The target was a carboxypeptidase regulatory-like domain-containing protein from Gemmataceae.

Target sequence: MNKLAFSTAAVLALSCASCGDTNRIYPVSGRVTYHGAPAAGATVFFYRQGGDPVNEHSVMGIVREDGSFELVCGSLGTGAPPGEYDVAIEWKPVSGQSKGRPQHGPDKLKGRYADPKRPGFRVTIKPERNVLAPFEVGD

Starting minibinder sequence: PSVEELDEKADEVFERLRDNDNKEEQLRMINSMLLELYDFKDGSPEVQYMKKILLWEKYKVLNQ

A model of the two together, with the target as the first chain:
Amino acid sequence: MNKLAFSTAAVLALSCASCGDTNRIYPVSGRVTYHGAPAAGATVFFYRQGGDPVNEHSVMGIVREDGSFELVCGSLGTGAPPGEYDVAIEWKPVSGQSKGRPQHGPDKLKGRYADPKRPGFRVTIKPERNVLAPFEVGD
Amino acid sequence: PSVEELDEKADEVFERLRDNDNKEEQLRMINSMLLELYDFKDGSPEVQYMKKILLWEKYKVLNQ
Repeated sequence: MNKLAFSTAAVLALSCASCGDTNRIYPVSGRVTYHGAPAAGATVFFYRQGGDPVNEHSVMGIVREDGSFELVCGSLGTGAPPGEYDVAIEWKPVSGQSKGRPQHGPDKLKGRYADPKRPGFRVTIKPERNVLAPFEVGD
Repeated sequence: PSVEELDEKADEVFERLRDNDNKEEQLRMINSMLLELYDFKDGSPEVQYMKKILLWEKYKVLNQ
């Protein structure tokens, strides 16, 4: 009797993964603070471990004035697929506009959190509504 | 299509977004452009940047 063969395994190591679950997205919210204050205007980028950034929809959020954010996933809608994510954060205030495109100034965090290859934060997104622990950023 | 052609289309989308107050139309234009970029299947920094700024705009419209 081999659970791995045809159960949830989904298709990989044996199917392990819930291939169907990776096609669904679930609500994800969180907060970003800088020295205890809302990091309003910062952007969070979620990079799924093992994902292919060329073929996958981007997962990101923008921090509101109260410090909260909600994720959006490409053209799919609000939320993110379940999985393990490395989180990068940039805080580049809008400094102007060119041809209707916003122009952003330098990162107020000086790139400290912006490298997905050296992530300061890692989270797990579950196949349910997710409320993440706050991300505390600093100098 | 080439990266340059997609960039020109994205410019047109951003200009039209400034002239349009209808949230549903704004989302439709943004989503259509995003789908073209994802279907292009190009990992270049230019294409990835276009996806990023369009998703930023989508977020603004959705949460505005």

All structures and binding outcomes here were computed predictions, and none was measured in an assay.

When Arg18→Asp was modeled in the binder's first helix, the complex was essentially unaffected. The starting design had no convincing docked position, and reversing this charge did not give it one, so there were no reliable contacts to compare. The start remained the current lead.

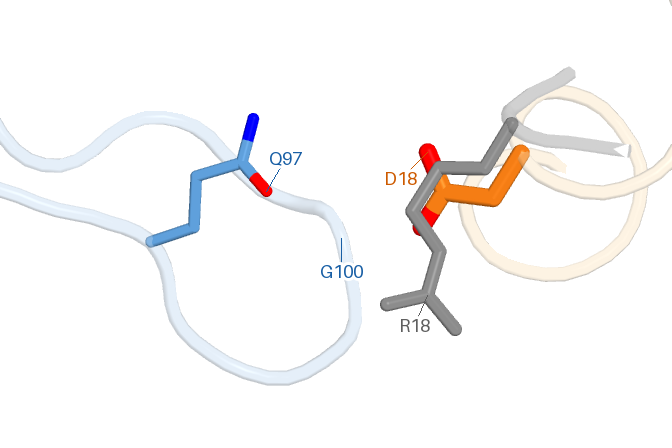
Arg18→Asp with target Gln97 and Gly100, showing the old side chain in gray, the new one in orange and target residues in blue. Only one of the repeated predictions is pictured each time, with dashes for its possible hydrogen bonds; the text follows the consensus of the predictions, so the two can differ.

Leu55→Met, in the third helix, was predicted to enhance affinity over the starting design. The binder now settled into a defined position, with Met55 against the target's Met60, Val72 and Gly74. Methionine is longer and more flexible than leucine, and may have fitted this largely nonpolar patch more easily. This variant became the current lead.

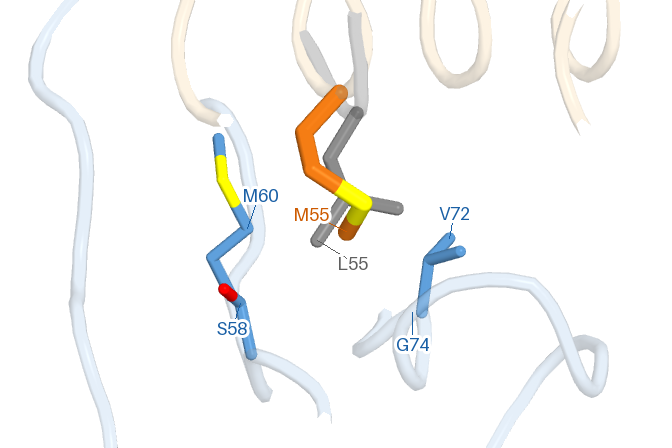
Leu55→Met with target Ser58, Met60, Val72 and Gly74.

The modeled interaction of the Phe14→Tyr + Arg18→Met + Tyr59→Val variant gained greatly in strength over the current lead. In the first helix, Tyr14 kept phenylalanine's packing on target Gly100 and Arg101, reached Pro102 and hydrogen-bonded to the Gly100 backbone. Arg18 had only grazed target Lys99 and Gly100, and Met18 made no lasting contact.

In the third helix, Val59 gave up tyrosine's packing and backbone hydrogen bond at target Glu70, kept Gly61, Ile62 and Val72, and added Met60. The smaller side chain may have let the helix sit closer, since binder Asn63 gained a hydrogen bond to the target's Ile62 backbone. Binder Ile53, meanwhile, lost touch with target Arg101. No single swap could be credited, and all three were carried forward.

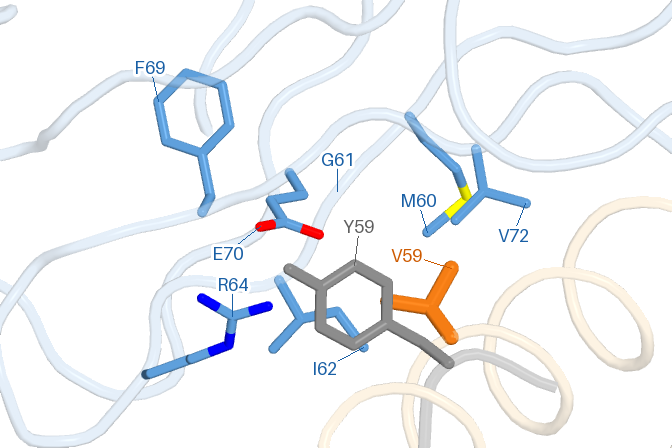
Tyr59→Val with target Met60, Gly61, Ile62, Glu70 and Val72.

With Lys41→Leu + Lys60→Arg + Leu62→Ala applied, predicted binding went down sharply, and the binder no longer docked convincingly. Lys41, in a loop, had only brushed target Val54 and Asn55. In the third helix, Lys60 had skimmed target Ile62, while Leu62 had rested on Val72. Trimming that leucine plausibly removed useful hydrophobic contact, but the swaps could not be separated, and none was kept.

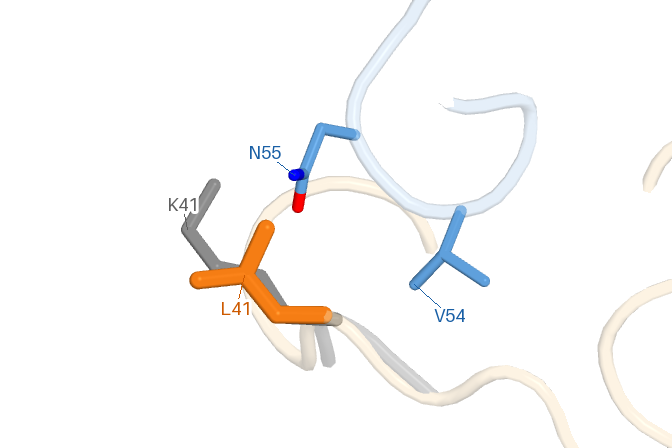
Lys41→Leu with target Val54 and Asn55.

Per the model, binding after Tyr38→Arg + Lys41→Ile + Lys60→Arg moved far below that of the current lead. Tyr38, in the second helix, had lain against target His57 and Gly74 and hydrogen-bonded to both the backbone and side chain of Ser58. Arg38 held no stable contact, while positions 41 and 60 stayed marginal. The lost tyrosine was the likeliest cause, although Lys60→Arg had now appeared in two discarded variants.

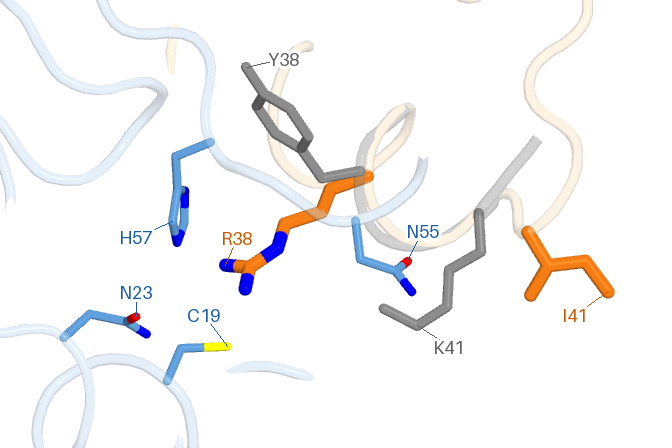
Tyr38→Arg + Lys41→Ile with target Asn55 and His57, the old binder overlaid on the new pose.

Modeling Lys51→Arg in the third helix left the complex about as stable as before. Lysine had just reached target Pro53 and Val54, and arginine formed a hydrogen bond to the Val54 backbone. Such a bond at the rim may do little more than replace one to water. The current lead stayed.

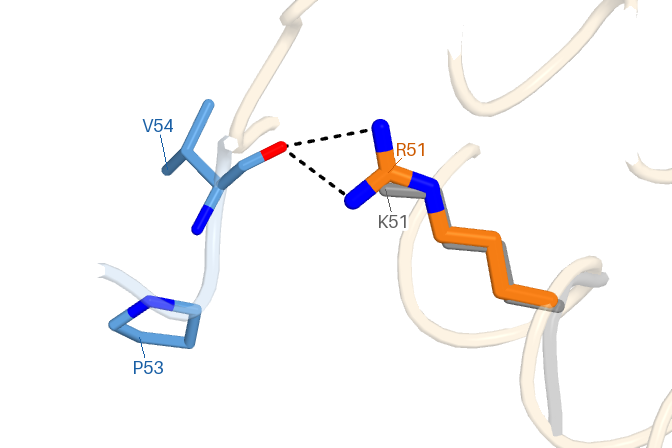
Lys51→Arg with target Pro53 and Val54.

Lys41→Arg, compared with the current lead, was predicted to preserve affinity. The light touch on target Val54 and Asn55 became a light touch on Asn55 alone. One long, positive side chain apparently served as well as another in this loop, and the swap was not adopted.

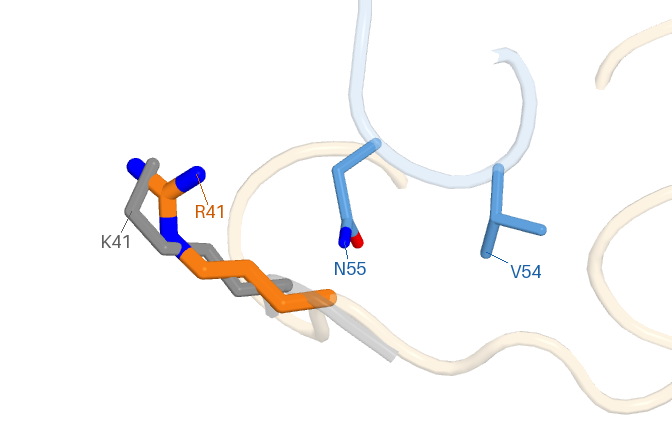
Lys41→Arg with target Val54 and Asn55.

The computed interaction of the Asn31→Met + Tyr38→Asn + Gly43→Met variant lost much of the current lead's strength, and no reliable docking remained. Asn31, in the second helix, had been at the fringe of target Gly74 and Ser75, and the loop residue Gly43 at the fringe of Val54. Asparagine was probably too short to reproduce Tyr38's packing and hydrogen bonds, though replacing a glycine could also have strained the loop. The set was dropped.

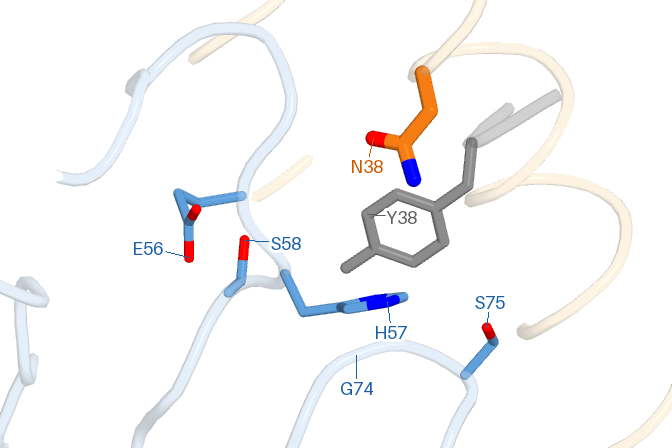
Tyr38→Asn with target His57, Ser58, Gly74 and Ser75.

Applying Leu35→His + Tyr38→Arg + Asn63→Asp sent predicted binding down. In the second helix, His35 lost leucine's packing on target Ser75. Arg38 reached target His57 and the Asn55 backbone but let go of Ser58 and Gly74. Asp63 traded the bond to the target's Ile62 backbone for a salt bridge with Arg64.

Binder Asn31 and Leu34 moved onto the target's Gly74–Ser75 loop, while Val59 slipped off Met60 and Gly61. The new contacts apparently did not repay the old ones, and the current lead stood.

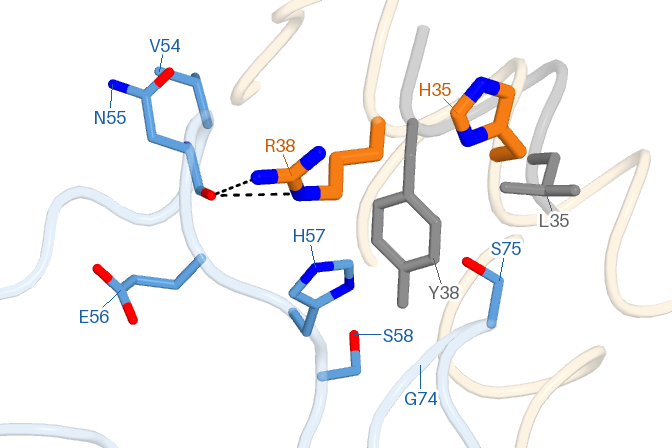
Tyr38→Arg + Leu35→His with target Asn55, His57, Ser58, Gly74 and Ser75.

After Lys41→Trp, modeled binding moved downward from the current lead. Tryptophan lay against target Asn55, which lysine had hardly reached, and binder Asn31 settled on Ser75, so the contacts did not explain the loss. Since arginine had been tolerated, this site may prefer a flexible, charged side chain to a bulky ring. Lys41 was retained.

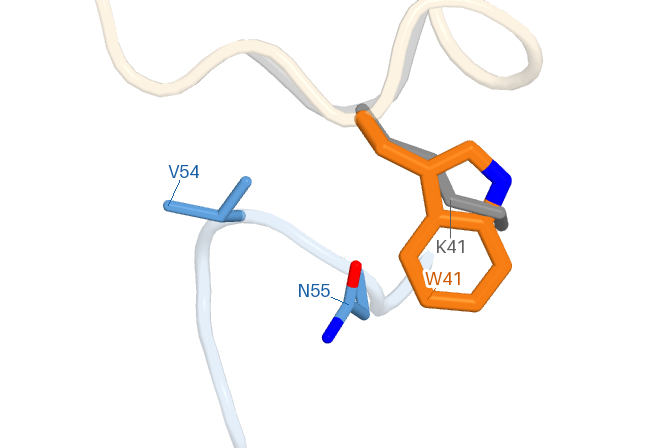
Lys41→Trp with target Val54 and Asn55, the old binder overlaid on the new pose.

When Ile53→Asp was modeled in the third helix, the complex was greatly stabilized. Neither side chain made persistent contact with the target, so the effect appeared indirect. Binder Trp56 gained packing on target Val94 and Pro102, and Met18 on Gly100, while Tyr14 lost its Gly100 hydrogen bond and its contact with Pro102.

The helices may have shifted slightly, or the negative charge may have suited the target's nearby lysine- and arginine-bearing stretch, but neither idea was tested. This variant became the current lead.

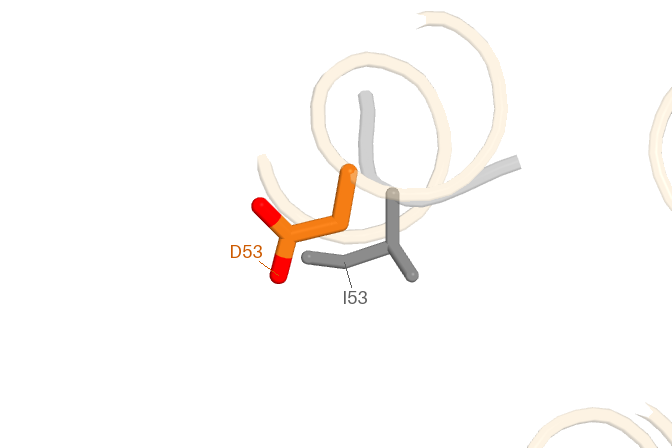
Ile53→Asp, with no target residue close enough to be drawn.

Glu57→Lys, one helical turn along, was expected to leave affinity about level with the current lead. Glutamate had leaned on target Pro102, whereas lysine found no regular partner. Both that contact and the negative charge seemed dispensable, but the swap brought no clear gain and was not kept.

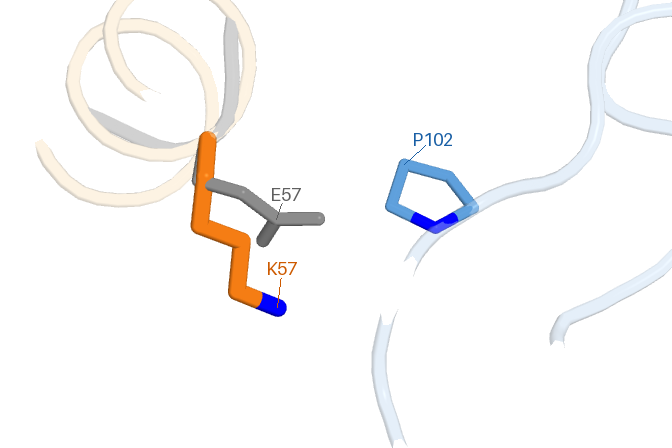
Glu57→Lys with target Pro102.

The predicted interaction of the Tyr14→Arg variant lost strength against the current lead. Tyrosine had covered target Gly100 and Arg101, while arginine kept only Arg101 and put two positive charges close together. Binder Asp7 also lost a backbone hydrogen bond with Arg101, and Glu57 left Pro102. Repulsion was a reasonable explanation, even though a like-charge approach between binder Lys52 and target Lys92 disappeared. Tyr14 stayed.

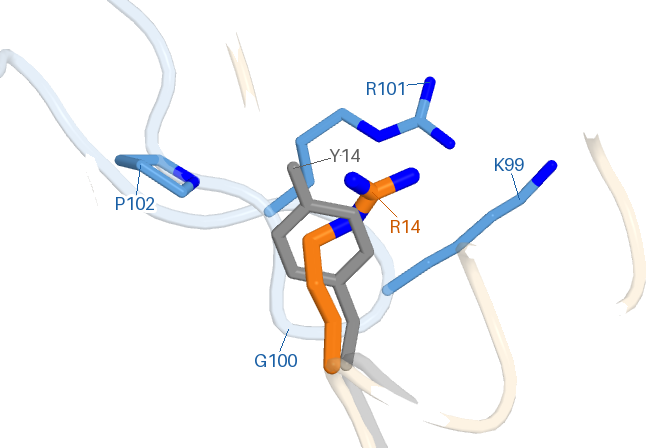
Tyr14→Arg with target Lys99, Gly100, Arg101 and Pro102.

With Asn63→Ala in place, computed binding went down steeply. Alanine made no sustained contact, and the hydrogen bond to the target's Ile62 backbone was gone. New packing of binder Trp56 on target Met60 did not compensate. This single swap suggested that the asparagine fastened the end of the third helix to the target strand, so it was retained.

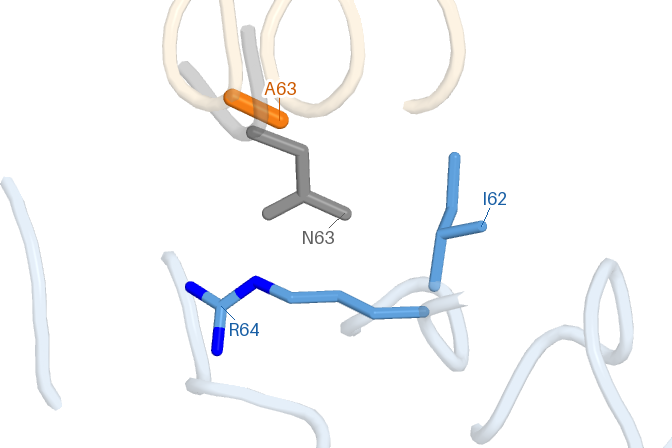
Asn63→Ala with target Ile62 and Arg64.

Per the model, Asn31→Ser moved binding neither clearly up nor down. Serine skimmed target Ser75, much as asparagine had skimmed Gly74 and Ser75. Binder Met55 picked up target Ser58, and Lys60 released Ile62. Either small polar residue seemed adequate at this edge, and the current lead was unchanged.

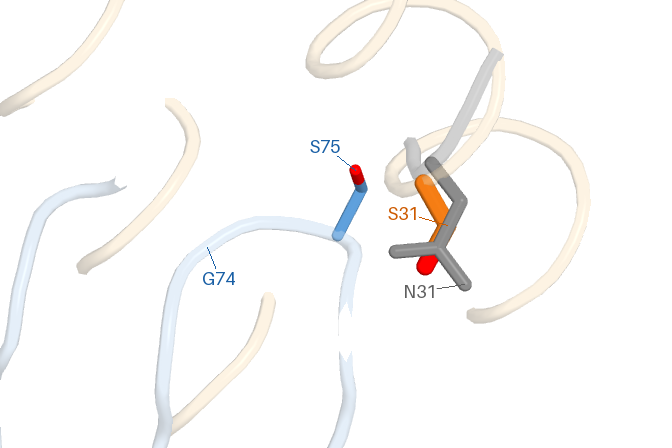
Asn31→Ser with target Gly74 and Ser75.

When Leu35→Arg + Asp42→Thr + Lys51→Met was modeled, the complex was strongly destabilized. Arg35 kept only a trace of leucine's contact with target Ser75, Thr42 stayed at the margin of Val54, and Met51 lost lysine's faint contacts with Pro53, Val54 and Ser58.

Binder Lys41 closed on Val54, and Tyr38 shifted to target Asn55, abandoning Gly74 and both hydrogen bonds to Ser58. That displacement may have driven the loss, though it could not be traced to one swap. The set was discarded.

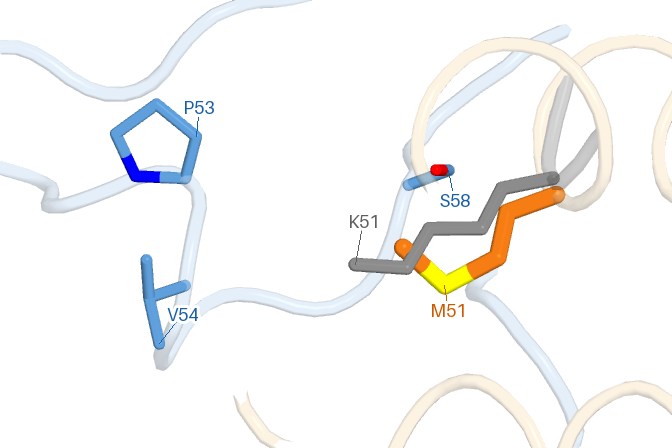
Lys51→Met with target Pro53, Val54 and Ser58.

The best design overall carried Phe14→Tyr + Arg18→Met + Ile53→Asp + Leu55→Met + Tyr59→Val. It had a confidently modeled interface and was predicted to bind far better than the start.

Final sequence: PSVEELDEKADEVYERLMDNDNKEEQLRMINSMLLELYDFKDGSPEVQYMKKDLMWEKVKVLNQ

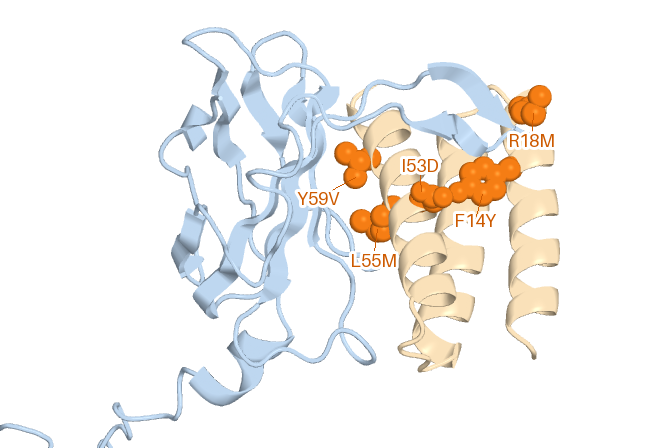
The whole final complex, with the target in pale blue, the binder in pale orange and the side chains that differ from the start as orange spheres.

The predictions favored a third helix that laid nonpolar side chains across the target's strands. Flexible Met55, compact Val59 and Leu62 covered the patch around target Met60 and Val72, and the large ring of Trp56 spanned Ile62, Val94, Pro102 and His104. Polar anchors surrounded this core: Asn63 bonded to the target's Ile62 backbone, Lys58 bonded to the Gly74 backbone, and Lys52 paired with Glu90. Just off the interface, aspartate was preferred to isoleucine at binder position 53.

On one flank, target Arg101 was met by acidic Asp7 and Asp11 and an aromatic ring at position 14. On the other, the models favored Tyr38, whose ring and hydroxyl suited target His57 and Ser58, with Leu35 against Ser75. Binder positions 31, 41 and 51 accepted conservative swaps without gain. The predictions argued against a positive charge at 14, tryptophan at 41 and removing the amide at 63. Less certainly, since those swaps came only in combination, they also disfavored replacing Leu35 or Tyr38 or shortening Leu62.